# Designing a minibinder for a streptococcal lipoate protein ligase domain

The target is a lipoate protein ligase C-terminal domain-containing protein from Streptococcus.

Target sequence: ITSYIKTEKSVIESIKIYGDFFGIGDVSDIEKLLVGTRNEYVDVLEKLKTIDTTHYFSRMTTEEVAKAIVA

Starting binder: NGHKLPPGNYLIIVKSSGMSKKKVERLAKIIAEAYKEAETYEEFLEITEKYLEEEETKKILSKKEIERFRNKVLEKVEKGEVGPAMTINLN

Predicted structure:
């Protein structure tokens, strides 16, 4: 019996974020931060915790931002 | 269906493991503009298709890339996952 397992590298190689999120930071900082990160919640969250995400998304927690990114 | 888009602020995210930044930026811009212009899911899809058929888009993206994006957008609409945050993953 042959087991079929698909394993894919899901690395964010390009990302663009648009929106009206009431921060004063340039969201391109977030885009640059996330390039090269695995598209997984834990990986994205760990990257985002290196900054103050409320500077960019004033109405969201870091966890909420990570969930939105990987959705 | 005449479901209304959620009111208020929005967050549009398009990401890919294989597409160039220029392509991802064009696709993200299309969704962001469609979301701002539309009042319903039906309008959102119509406006999105209008922008996907523009010459500027076709200069940047292949027919197959446009079709893949269209299918991803349709999937999100069918699940009711359009606004205020919408994420498209183009793996």
């Amino acid at each position: 019996i042959t087991s079929y397992i698909k394993t894919e590298k899901s690395v964010i190689e390009s990302i663009k974020i648009y929106g009206d999120f009431f921060g004063i930071g340039d969201v391109s900082d977030i885009e640059k931060l996330l390039v090269g990160t695995r598209n997984e919640y834990v990986d994205v969250l760990e990257k985002l915790k290196t900054i103050d995400t409320t500077h960019y998304f004033s109405r969201m927690t870091t966890e909420e931002v990570a969930k939105a990114i990987v959705a | 269906n005449g479901h209304k888009l959620p009111p208020g602020n929005y967050l549009i995210i398009v990401k890919s493991s294989g597409m160039s930044k220029k392509k991802v930026e064009r696709l993200a811009k299309i969704i962001a503009e469609a979301y701002k212009e539309a009042e319903t899911y039906e309008e959102f899809l119509e406006i999105t298709e209008k922008y996907l058929e523009e010459e500027e888009t076709k200069k940047i993206l292949s027919k197959k890339e446009i079709e893949r994006f269209r299918n991803k957008v349709l999937e999100k609409v069918e699940k009711g996952e359009v606004g205020p945050a919408m994420t498209i993953n183009l793996n």

Every structure and binding outcome here is computed, and none has been measured in an experiment.

## 1. Binder positions 15, 20 and 25

Do serine in place of Lys15, proline in place of Ser20 and aspartate in place of Glu25 leave binding unchanged? No, predicted binding goes up, and all three are kept.

On the binder's first strand, Ser15 still touches target Ile15 but gives up lysine's contacts with Ile12, Asn39 and Ile69. Pro20 and Asp25 keep their predecessors' contacts. Meanwhile, binder Lys21 gains hydrogen bonds to target Ser14 and Ile15 and a salt bridge with Glu31. These may explain the gain, though no single mutation can claim it.

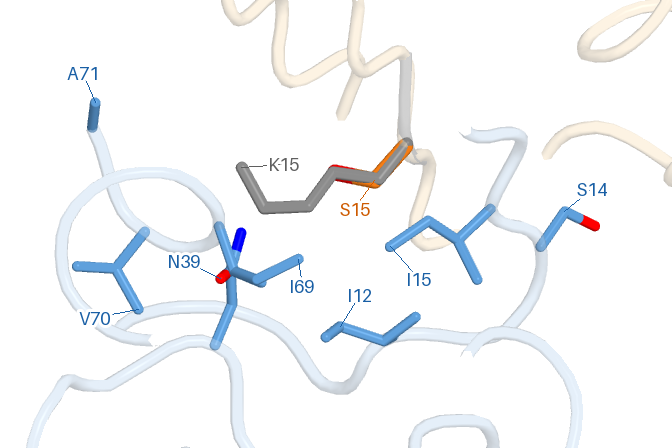
Serine in place of Lys15 near target Ile12, Ile15, Asn39 and Ile69, with the old side chain gray, the new one orange and target residues blue. In every panel, a dashed line is a polar contact in that particular model; some don't hold up in repeat predictions, and the text doesn't count them.

## 2. Binder position 18

With serine in place of Gly18, is the complex more or less stable? It is predicted to be more stable, so Ser18 stays.

Either loop residue only grazes target Glu13, and binder Lys21 loses its bond to target Ser14. The contacts don't explain the gain; perhaps serine makes the loop less floppy.

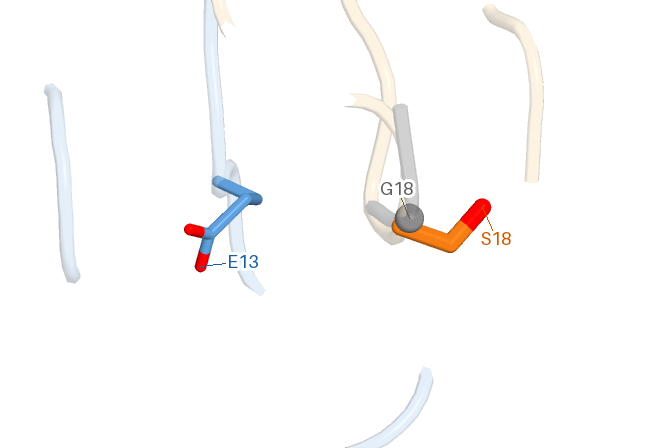
Serine in place of Gly18, near target Glu13.

## 3. Binder positions 14 and 15

Does a candidate with leucine in place of Val14 and alanine in place of Ser15 gain or lose affinity against the best design so far? It loses heavily in the prediction and is dropped.

No reliable binding arrangement emerges. Val14 had paired its backbone with target Lys16, and Ser15, in the best design so far, hydrogen-bonds to target Asn39. Leucine favors strands less than valine does, and alanine has no hydroxyl, so either could be responsible.

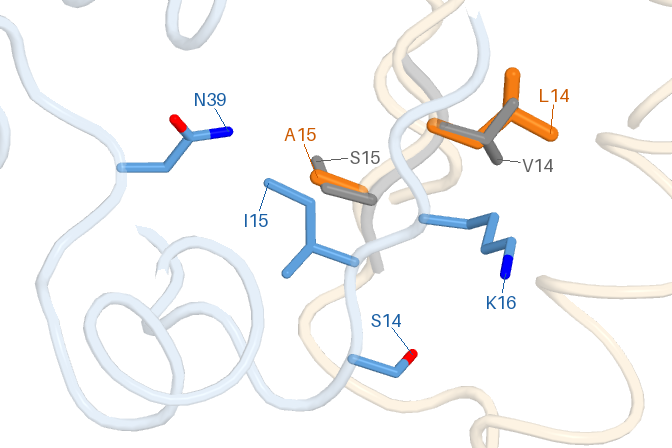
Leucine in place of Val14 and alanine in place of Ser15, with target Ser14, Ile15, Lys16 and Asn39.

## 4. Binder position 89

Does serine in place of Asn89 improve or spoil binding? It seems to do neither in the prediction, and Asn89 remains.

On the second strand, serine keeps the hydrogen bond to target Asn39 but loses the one to Ala71's backbone, while binder Ser17 picks up target Ser10. The Ala71 bond looks dispensable.

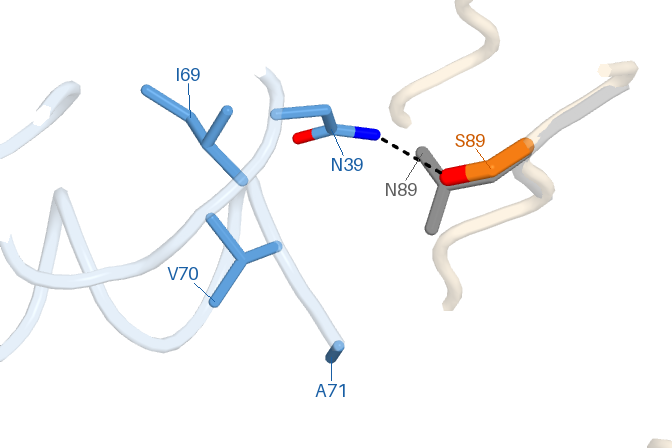
Serine in place of Asn89, near target Asn39 and Ala71.

## 5. Binder positions 14, 24 and 87

Alanine in place of Val14, leucine in place of Val24 and isoleucine in place of Thr87: gain, loss or wash? A large predicted loss, and none is kept.

The binder finds no convincing placement. Val14 had paired with the target's strand, Val24 rested against target Ser14 and Ile15, and Thr87 hydrogen-bonded to the backbone of target Ala68. Weaker strand preference, crowding or the missing hydroxyl could each contribute.

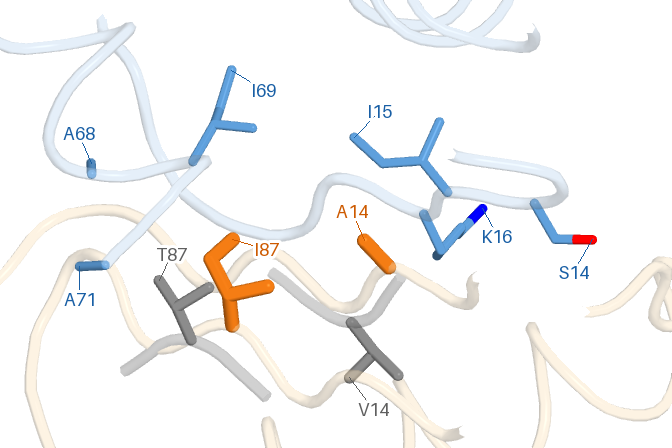
Isoleucine in place of Thr87 and alanine in place of Val14, with target Lys16, Ala68 and Ala71.

## 6. Binder position 49

Would you call isoleucine in place of Glu49 a gain or a loss? It appears to be a large loss in predicted binding, so Glu49 stays for now.

Neither residue on this second helix makes a lasting target contact. Binder Ser17 gains a contact with target Ser10, which hardly explains the drop.

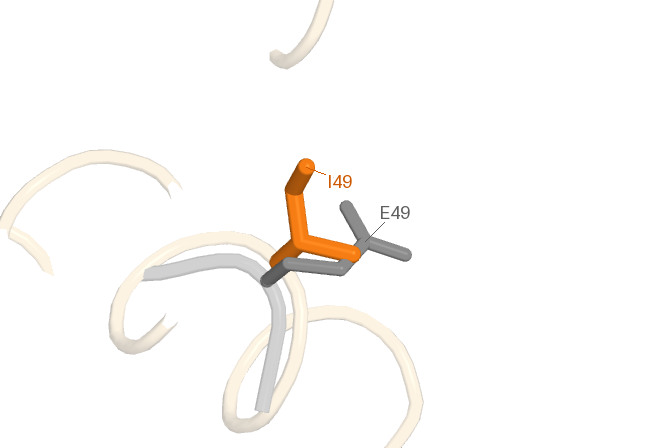
Isoleucine in place of Glu49, with no target residue close enough to draw.

## 7. Binder position 65

Does glutamine in place of Glu65 leave binding unchanged? Yes, the prediction is about the same, and the mutation is not adopted.

This third-helix position has no persistent target contact either way, so its charge probably matters little.

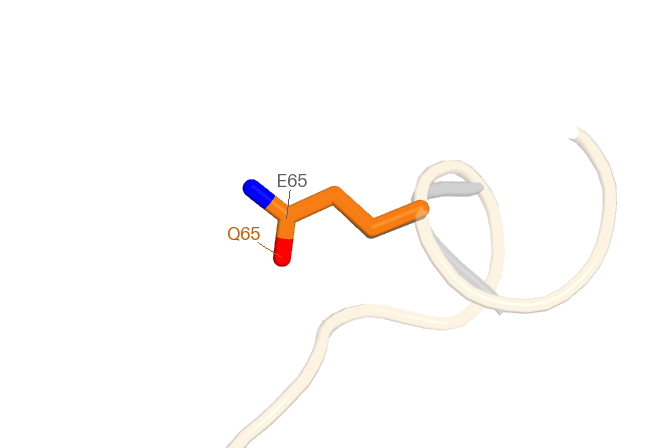
Glutamine in place of Glu65, with no target residue near enough to show.

## 8. Binder positions 11 and 21

With phenylalanine in place of Leu11 and histidine in place of Lys21, is the complex more or less stable? It is predicted to be far less stable, and both are discarded.

Leu11 nestles against target Phe21 and Met60; phenylalanine also reaches Ile17, Phe57 and Ala68. His21, however, merely rests on target Ser14, losing the Glu31 salt bridge and the Ile15 hydrogen bond. Binder Tyr10 also loses packing against target Asp20. The ring may crowd its site, or the lost polar bonds may outweigh the added contacts.

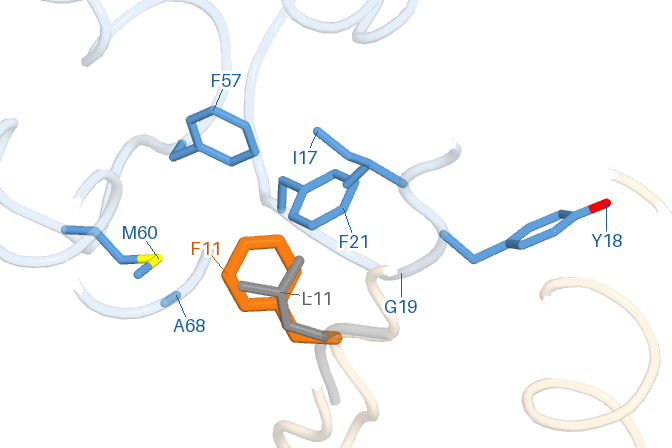
Phenylalanine in place of Leu11, among target Ile17, Phe21, Phe57, Met60 and Ala68.

## 9. Binder positions 13 and 87

Do glutamate in place of Ile13 and phenylalanine in place of Thr87 gain or lose affinity? Predicted affinity falls sharply, and neither is retained.

No dependable complex forms. Ile13 had sat among target Ile15, Ile17, Ala68 and Ile69, a greasy site where a charge is probably costly. Phenylalanine also cannot make threonine's hydrogen bond to target Ala68, so the blame may be shared.

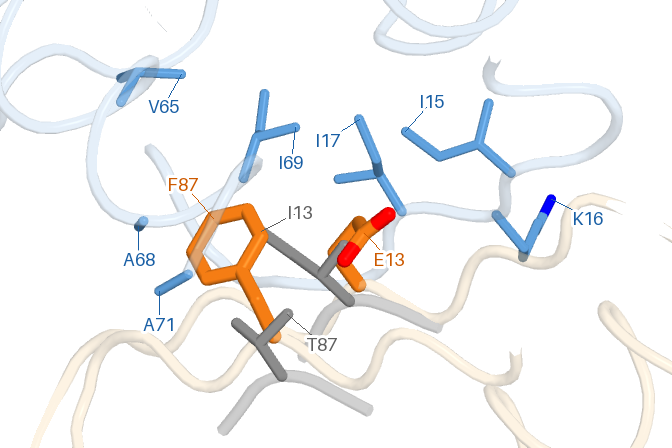
Glutamate in place of Ile13 and phenylalanine in place of Thr87, near target Ile15, Ile17, Ala68 and Ile69.

## 10. Binder positions 20, 28 and 29

Do arginine in place of Pro20, glutamate in place of Ala28 and isoleucine in place of Lys29 improve or spoil binding? They spoil predicted binding badly and are dropped.

On the first helix, Ala28 and Lys29 had lain against target Tyr18, with Ala28 also on Lys16. Glu28 only brushes target Ser14 and Lys16, while Arg20 and Ile29 hold no steady contact. The binder shifts, and its Tyr10 trades backbone pairing with target Asp20 for contacts with Phe21, Phe57 and Met60. Glutamate may be too large for alanine's space.

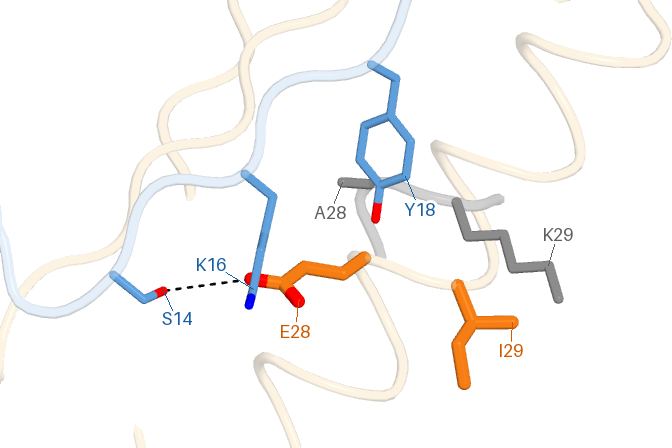
Glutamate in place of Ala28 and isoleucine in place of Lys29, with target Ser14, Lys16 and Tyr18.

## 11. Binder positions 15, 20 and 25

Lysine in place of Ser15, serine in place of Pro20 and glutamate in place of Asp25: gain, loss or wash? A predicted loss, so the best design so far stands.

This reverses the first candidate's mutations. Lys15 regains target Ile12 and Ile69, but both Ser15's hydrogen bond to target Asn39 and binder Asn89's bonds to Asn39 and Ala71 disappear. The long lysine may get in Asn89's way.

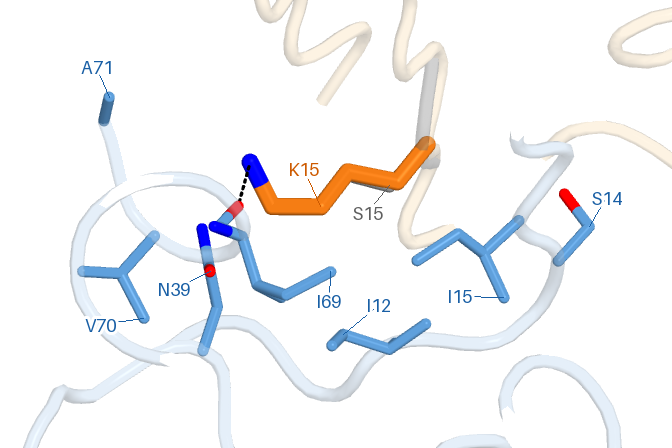
Lysine in place of Ser15, near target Ile12, Ile15, Asn39 and Ile69.

## 12. Binder positions 49 and 85

Are isoleucine in place of Glu49 and valine in place of Ala85 a gain or a loss? Seemingly a gain in predicted binding, and both are carried forward.

Ile49 still has no lasting target contact, but Val85 reaches target Ala68, which alanine did not. Since Ile49 alone did much worse, valine is the likely source of the gain, adding hydrophobic contact with a side chain well suited to the second strand.

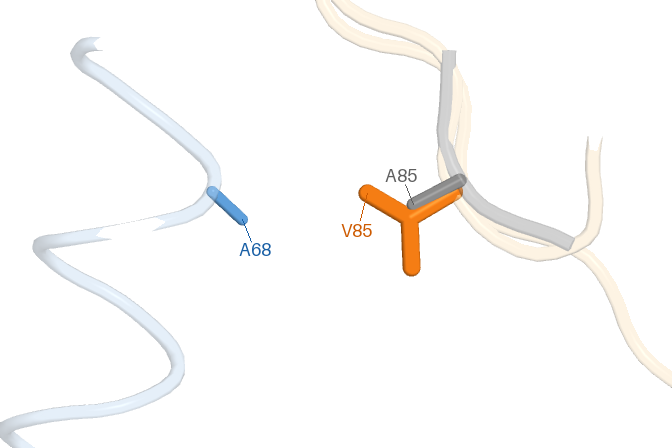
Valine in place of Ala85, beside target Ala68.

## 13. Binder position 24

Does alanine in place of Val24 leave binding unchanged? No, predicted binding drops steeply, and Val24 stays.

The binder no longer settles into a trustworthy position. Valine's two methyl groups probably fill space against target Ser14 and Ile15, anchoring the first helix. The earlier leucine candidate hints that bigger is no better, though it carried other mutations.

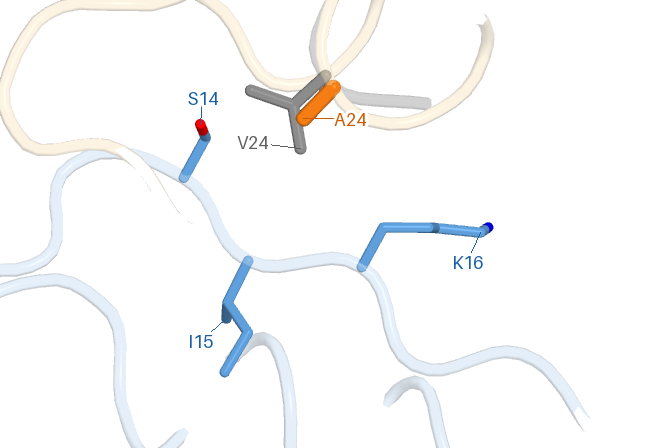
Alanine in place of Val24, near target Ser14, Ile15 and Lys16.

## 14. Binder positions 21 and 73

With serine in place of Lys21 and isoleucine in place of Val73, is the complex more or less stable? Less stable, by prediction, and neither is kept.

Position 73 has no steady target contact. Ser21 skims target Ser14 and Lys16, losing the Glu31 salt bridge and Ile15 hydrogen bond. As with histidine, this suggests that lysine's reach and charge are useful despite the nearby positive charge of target Lys16, although neither replacement was tested alone.

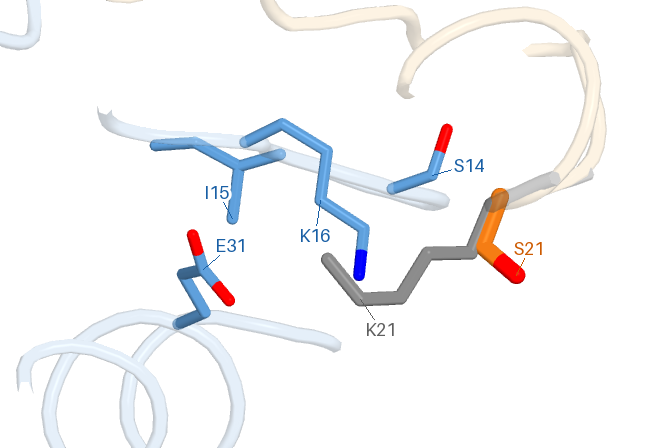
Serine in place of Lys21, with target Ser14, Ile15, Lys16 and Glu31.

## 15. Binder position 32

Does isoleucine in place of Ala32 gain or lose affinity? It loses predicted affinity, so Ala32 remains.

Both residues touch target Tyr18, but with isoleucine, binder Asp25 loses target Lys16 and binder Lys29 loses Tyr18. The extra bulk plausibly props the helix away.

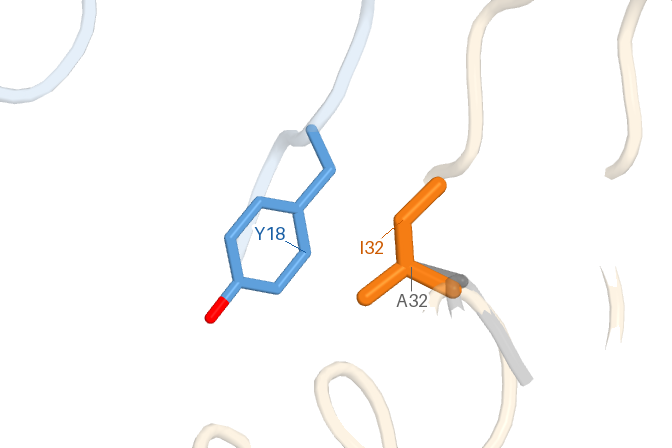
Isoleucine in place of Ala32, against target Tyr18.

## 16. Binder position 29

Does serine in place of Lys29 improve or spoil binding? It tends to spoil predicted binding, and Lys29 is retained.

Serine still touches target Tyr18 but probably covers less of the ring than lysine's long, flexible chain. Farther off, binder Asn9 gains target Phe22, while Asn9 and Tyr10 each lose a contact with target Asp20.

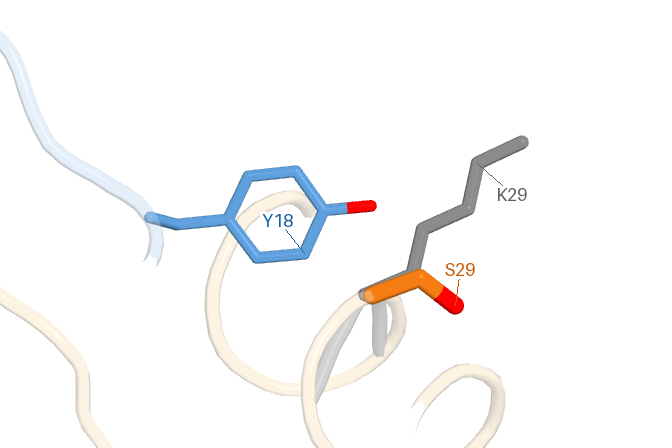
Serine in place of Lys29, beside target Tyr18.

## What this target wants

The best design overall is candidate 12, carrying Ser15, Ser18, Pro20, Asp25, Ile49 and Val85. It is predicted to bind far better than the start, with a confidently modelled interface.

Final binder: NGHKLPPGNYLIIVSSSSMPKKKVDRLAKIIAEAYKEAETYEEFLEITIKYLEEEETKKILSKKEIERFRNKVLEKVEKGEVGPVMTINLN

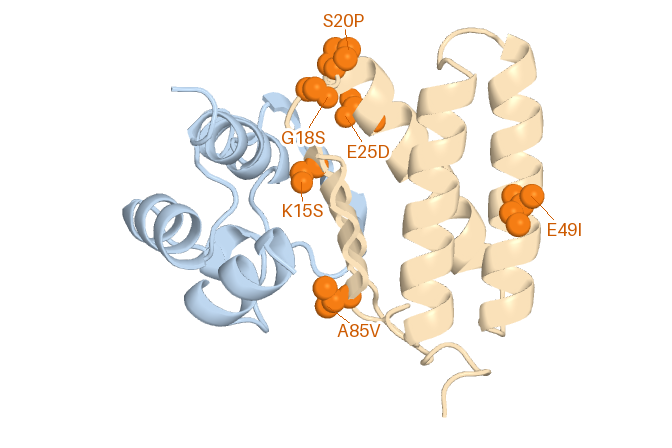
The final complex, with the target pale blue, the binder pale orange and side chains that differ from the start as orange spheres.

The predictions favor a binder whose Tyr10, Ile12, Val14 and Ser16 pair their backbones with the target's stretch from Glu13 to Asp20. Aliphatic side chains at binder positions 11, 13 and 85 meet the hydrophobic surface formed by target Ile15, Ile17, Phe21, Met60, Ala68 and Ile69. Small polar residues at 15, 87 and 89 suit the edge near target Asn39, Ala68 and Ala71.

On the first helix, they favor Lys21 reaching target Glu31, valine at 24, and small residues at 28 and 32 with a long Lys29 against target Tyr18. They argue against shrinking Val24 or Lys29, enlarging Ala32, and using Ile49 without Val85. Less certainly, since these mutations came in groups, they discourage a charge at 13, a ring at 11, and replacing Val14, Lys21 or Thr87.